# Mutations in a nanobody against an HMA domain-containing protein

The target was an HMA domain-containing protein from Pseudomonadota, or one domain of it: MPLTTDLCFTVPDMDCGGCVRSITEAIHHLDPAAKVEADLETKLVSIGGVADAKAYAKAIEDAGFTAEPKA

The starting nanobody, numbered sequentially along the chain like the target, was: EVKLVESGGGLVQPGGSLRLSCAASGFVSSIDDAAWYRQTPGKQRDLVADIDSGGRTIYGDSVKGRFTISRDNTKNTVYLQMNSLKPEDTAVYYCTANTILADSPRRFMYSWGQGTQVTVSS

Predicted structure:
Amino acid sequence: MPLTTDLCFTVPDMDCGGCVRSITEAIHHLDPAAKVEADLETKLVSIGGVADAKAYAKAIEDAGFTAEPKA
Amino acid sequence: EVKLVESGGGLVQPGGSLRLSCAASGFVSSIDDAAWYRQTPGKQRDLVADIDSGGRTIYGDSVKGRFTISRDNTKNTVYLQMNSLKPEDTAVYYCTANTILADSPRRFMYSWGQGTQVTVSS
Repeated sequence: MPLTTDLCFTVPDMDCGGCVRSITEAIHHLDPAAKVEADLETKLVSIGGVADAKAYAKAIEDAGFTAEPKA
Repeated sequence: EVKLVESGGGLVQPGGSLRLSCAASGFVSSIDDAAWYRQTPGKQRDLVADIDSGGRTIYGDSVKGRFTISRDNTKNTVYLQMNSLKPEDTAVYYCTANTILADSPRRFMYSWGQGTQVTVSS
């Protein structure tokens, strides 16, 4: 888990590939160059991009999902 | 690591055609869904075409009937066939893809390509 270059969120209600697409489209709208990794087993979303954690969390929540920052 | 490599851009006359390719490589099992976007300087990126895992497609209004998105799953590659090109189609075209990672069918990575320039001028 990267500590300084990627931001991580737990998204407990992310349960399918369609959810991953919805989340990544929301992040892409905010930060079109962002790289997003999602793991349906752990519910982790890792984002490598230029926006801050608050902006990414808001984008995920606006898409209808819960975003819990992971330390 | 996943890398999207775009090719096929260039300079073309109005009315001409280009075919863009976007190959996913690296730690990739398959492409789940993919899209092409375009951007002119100082403007937001616009959706050009989208293709989902089942092959369903969506097109931006300004390109319907002229552009066709397709995919070849055996090559992990997505294509954009651009016909009847107009000067307004001039932009940097970006491939995006949500890829399934090689170690698990439940791990995904969304990536962008570096962009390829398409210029339509007389």

Binding was never measured, and all structures and outcomes here are computed predictions.

(1) For the binder carrying R107N, predicted association was disfavored relative to the starting design, the first reference. In CDR3, Arg107 had formed a salt bridge with target Glu37 and rested against Asp39. Asparagine is shorter and neutral, probably a poor match for that acidic pair, and the variant could not be placed reliably on the target.

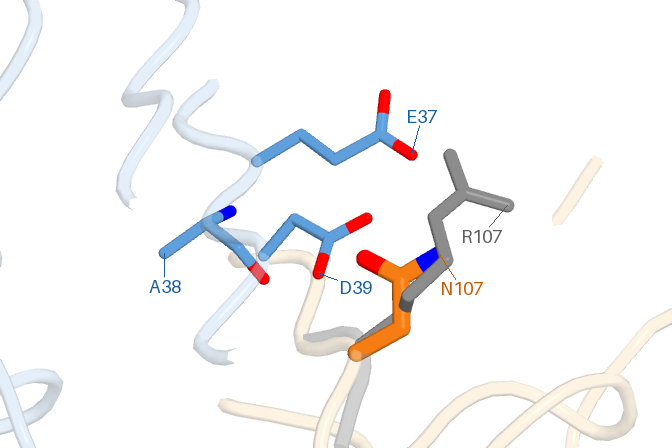
R107N, with the old side chain in gray, the new one in orange, and target Glu37, Ala38 and Asp39 in blue. These views use one predicted model apiece and draw its polar contacts as dashes; only those that persist from model to model count as bonds in the text.

(2) The R107S variant was predicted to bind worse than the reference. Its position on the target was also uncertain. Two neutral, polar replacements had now fared alike, suggesting that the charge or reach of arginine mattered beside target Glu37.

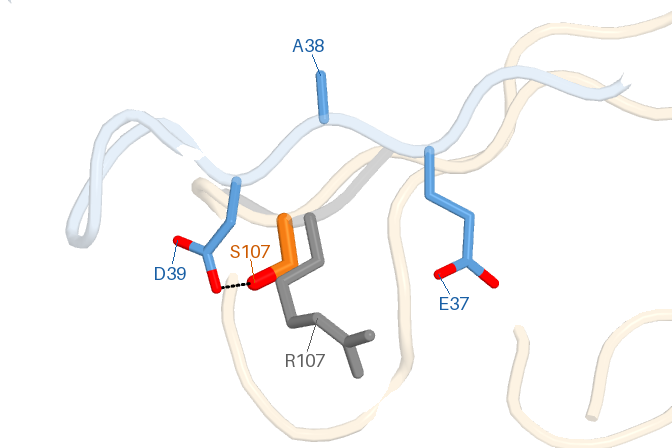
R107S beside target Glu37, Ala38 and Asp39.

(3) Adding F108D was expected to weaken binding. Binder Phe108 had lain against target Gly17, Val20 and Leu40, with its backbone hydrogen-bonded to that of Ala38. No dependable model of the complex emerged, but burying a carboxylate on this nonpolar patch would presumably be costly.

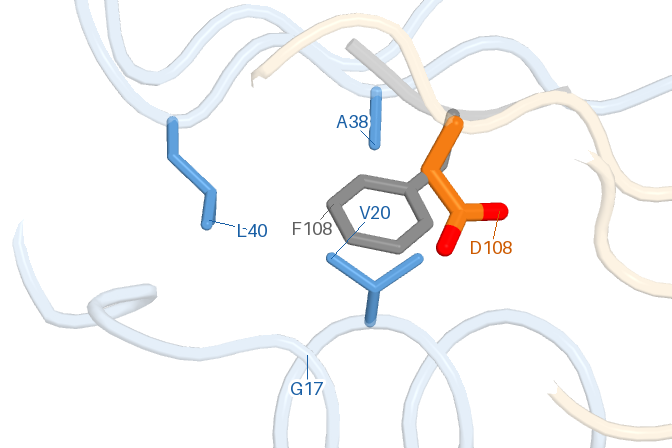
F108D laid onto the earlier design's pose, with target Gly17, Val20, Ala38 and Leu40.

(4) With Y110A, computed association was favored, and this variant became the reference. Binder Tyr110 had contacted target Thr24 and His28. Alanine gave up His28 but kept Thr24 and the backbone hydrogen bond to target Val36. The ring may have been too bulky for a spot where the binder's main chain meets a target strand close to a helix.

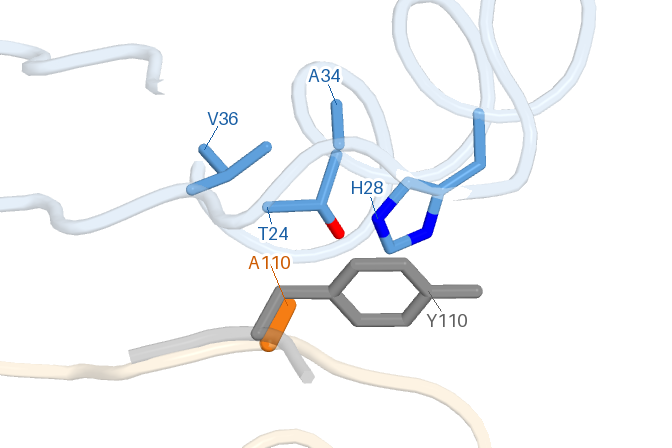
Y110A among target Thr24, His28, Ala34 and Val36.

(5) The D52L variant was predicted to bind about as well as the reference and was not kept. Asp52 in CDR2 had only grazed target Arg21, and leucine did the same. The position seemed too peripheral for the change in chemistry to matter.

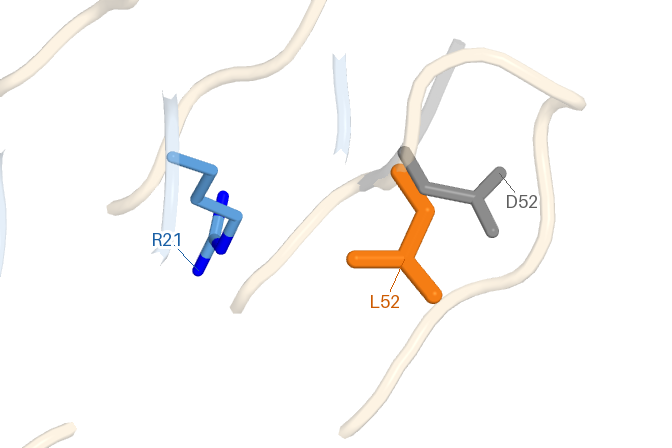
D52L near target Arg21.

(6) Adding F108D, this time alongside binder Ala110, was expected to make binding much weaker. The ring that had covered target Gly17, Val20 and Leu40 was gone again, and the docking was again unreliable. The gain at binder position 110 evidently could not compensate.

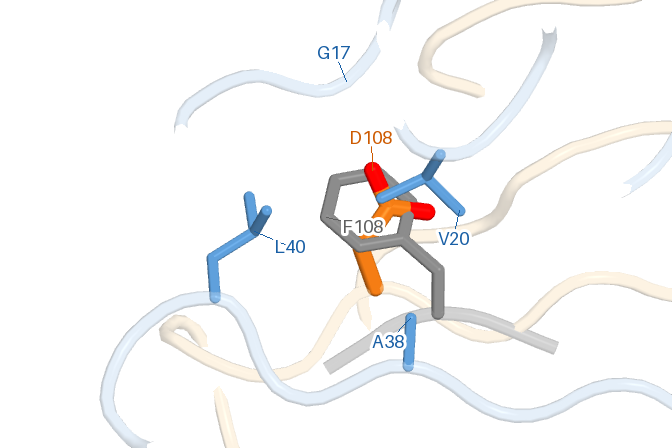
F108D with target Gly17, Val20, Ala38 and Leu40.

(7) For the binder carrying M109Y, modelled association was favored over the reference, and the mutation was carried forward. Binder Met109 had leaned on target Glu37, whereas tyrosine lay against Lys35 on the same strand. An aromatic ring offers a broad face to the aliphatic part of a lysine, which may explain the gain.

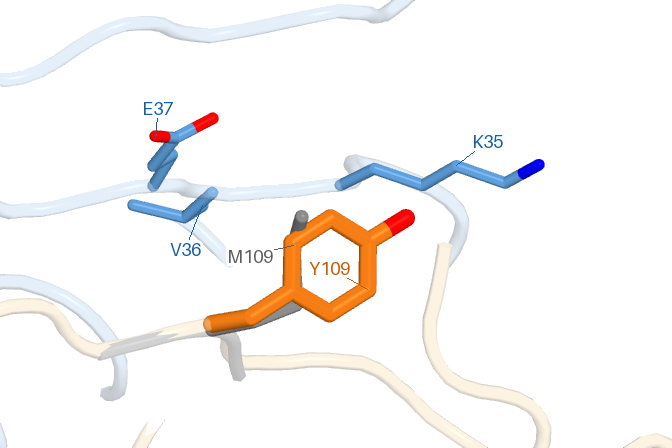
M109Y alongside target Lys35, Val36 and Glu37.

(8) The D32Y variant was predicted to bind better and became the reference. Asp32 in CDR1 had scarcely reached target Gly17, while tyrosine settled against it. Glycine leaves the helix backbone exposed, and a flat ring can cover such a surface. This apparently outweighed the loss of salt bridges that the previous reference had made from binder Glu1 to target Lys35 and from binder Arg107 to target Asp39.

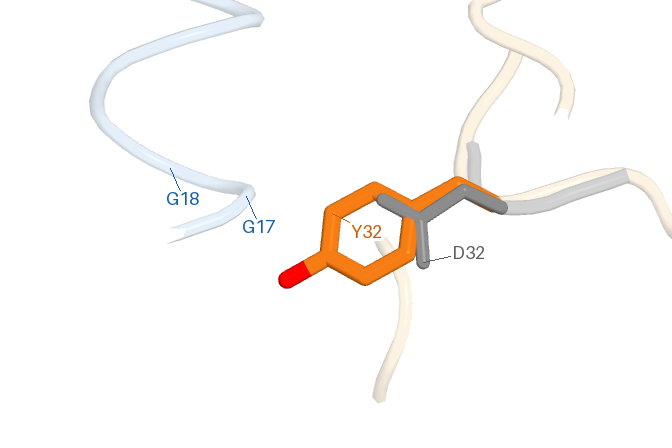
D32Y next to target Gly17 and Gly18.

(9) Introducing Y109R was expected to weaken binding greatly. Arginine formed a salt bridge with target Glu37, but the tyrosine's contact with target Lys35 disappeared, as did the packing of binder Leu101 against Glu37. Since that glutamate already had a partner in binder Arg107, another ion pair probably did not repay the lost packing.

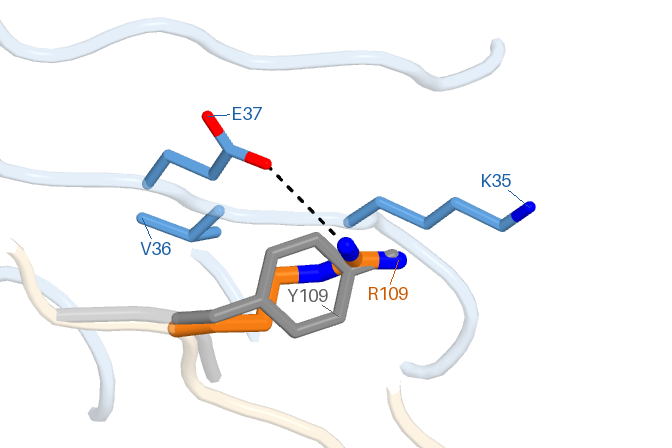
Y109R with target Lys35, Val36 and Glu37.

(10) With D33S, predicted association was favored, and the variant took over as the reference. Asp33 in CDR1 had formed a salt bridge with target Arg21, and serine stayed in contact without the charge. Meanwhile, binder Tyr32 gained a hydrogen bond to the backbone of target Gly18, and binder Arg107 regained its bridge to target Asp39. The smaller residue may have let the loops seat better, while binder Asp50 still supplied a countercharge for Arg21.

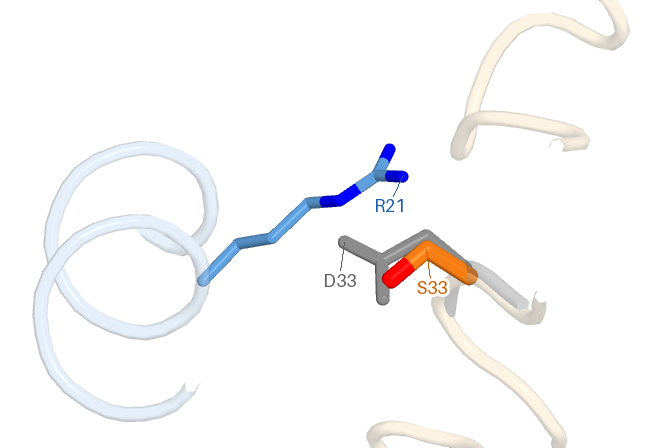
D33S beside target Arg21.

(11) The A110D variant was predicted to bind far worse than the reference. Aspartate kept the backbone pairing with target Val36, touched Thr24, His28 and Val36, and hydrogen-bonded to His28. These added contacts did not explain the result, though the cost of stripping water from a carboxylate in a confined space might.

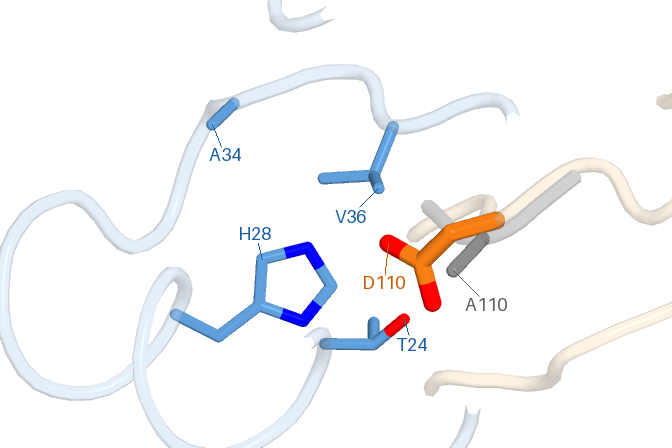
A110D among target Thr24, His28, Ala34 and Val36.

(12) Adding A110V was expected to make binding much weaker. Binder Ala110 had fitted against target Thr24, and with valine no trustworthy arrangement emerged. Valine is uncharged but branches close to the main chain, so crowding near the hydrogen bond to target Val36 was a plausible cause.

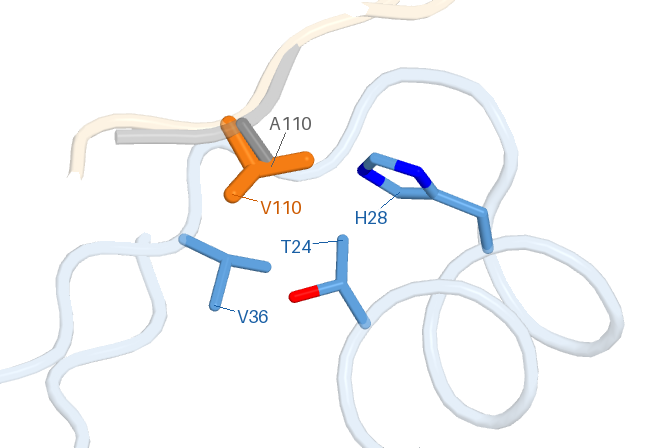
A110V near target Thr24, His28 and Val36.

(13) For the binder carrying F108M, computed association was strongly disfavored relative to the reference. Methionine preserved hydrophobic character, yet the binding geometry became uncertain. Taken with the aspartate variants, this suggested that target Gly17, Val20 and Leu40 called for the shape and rigidity of the phenyl ring as well as its nonpolar surface.

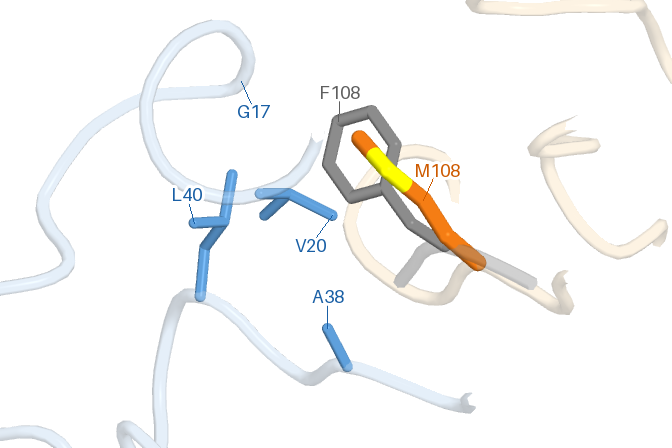
F108M with target Gly17, Val20, Ala38 and Leu40.

(14) The R107S variant, made now from the current reference, was predicted to bind far worse. Here binder Arg107 had bridged both Glu37 and Asp39 of the target, and serine left the complex poorly defined. The penalty exceeded that in the starting design, perhaps because the arginine now had more to lose.

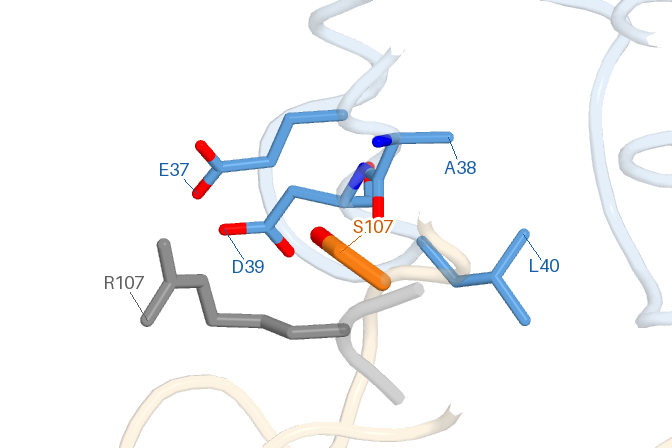
R107S laid onto the earlier design's pose, with target Glu37, Ala38, Asp39 and Leu40.

(15) Introducing S33G was expected to weaken binding sharply. Binder Ser33 had rested against target Arg21, and the glycine variant could not be positioned with confidence. Removing the side chain probably sacrificed that contact and may have loosened CDR1, so the benefit of a smaller residue seemed to have a limit.

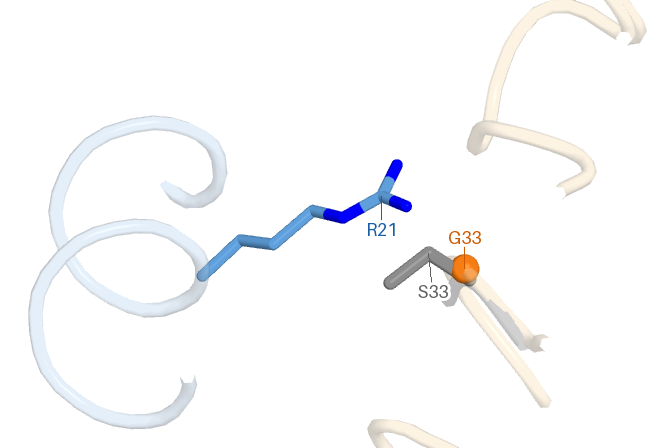
S33G laid onto the earlier design's pose, with target Arg21.

(16) With the reversion Y109M, modelled association was disfavored relative to the reference. Methionine returned to target Glu37 in place of Lys35, and binder Arg107 lost its salt bridge to target Asp39. This supported the earlier preference for tyrosine, now in a different background.

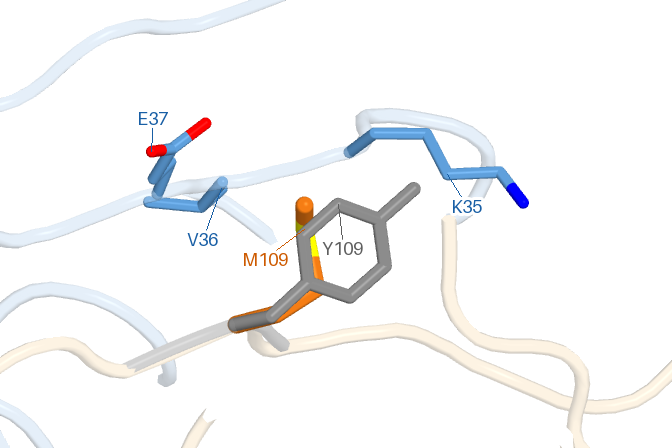
Y109M alongside target Lys35, Val36 and Glu37.

(17) The T96I variant was predicted to bind much worse than the reference. Thr96, at the base of CDR3, had only brushed target His28. Isoleucine made fuller contact with it, and binder Glu1 gained a salt bridge to target Lys35. Nothing in these contacts accounted for the drop.

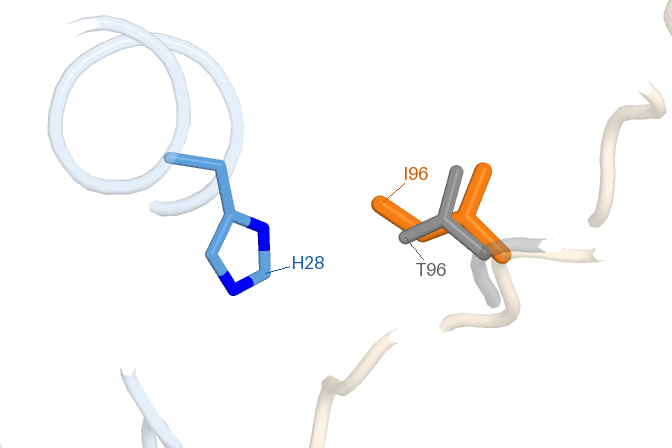
T96I next to target His28.

(18) Adding A110L was expected to make binding far weaker. The contacts of binder Ala110 with target Thor24 and Val36 gave way to a complex too uncertain to interpret. Leucine joined tyrosine, aspartate and valine in ranking below alanine, which pointed to size as their shared problem.

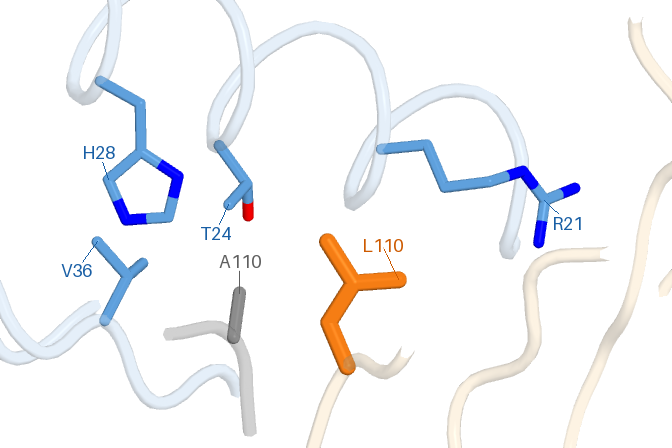
A110L among target Arg21, Thr24, His28 and Val36.

The best design was variant 10, which carried D32Y+D33S+M109Y+Y110A and was predicted to bind far better than the start, with a confidently modelled interface: EVKLVESGGGLVQPGGSLRLSCAASGFVSSIYSAAWYRQTPGKQRDLVADIDSGGRTIYGDSVKGRFTISRDNTKNTVYLQMNSLKPEDTAVYYCTANTILADSPRRFYASWGQGTQVTVSS

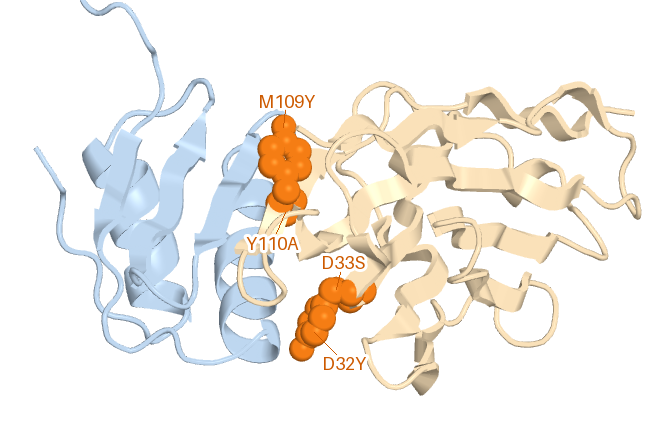
The whole final complex, with the target in pale blue, the binder in pale orange and side chains that differ from the start as orange spheres.

Against this target, the predictions favored a CDR3 that ran along the target's strand and adjoining loop, with binder residues 106, 108 and 110 making backbone hydrogen bonds to target Leu40, Ala38 and Val36. Along that stretch they preferred arginine at 107 for target Glu37 and Asp39, phenylalanine at 108 for the nonpolar patch, tyrosine at 109 against target Lys35, and a small alanine at 110 beside target Thr24. In CDR1 they favored tyrosine at 32 over target Gly17 and serine at 33 against target Arg21. Binder Asp50 and Arg106 formed salt bridges with target Arg21 and Glu41, and binder Asn98, Leu101 and Trp112 added further contacts, though none of these was varied.

The predictions disfavored short neutral residues at binder position 107, loss of the ring at 108 or 109, every larger residue tried in place of Ala110, glycine at 33 and isoleucine at 96. An extra salt bridge or hydrogen bond was no guarantee of better predicted binding, and the fit of each side chain appeared to count for more.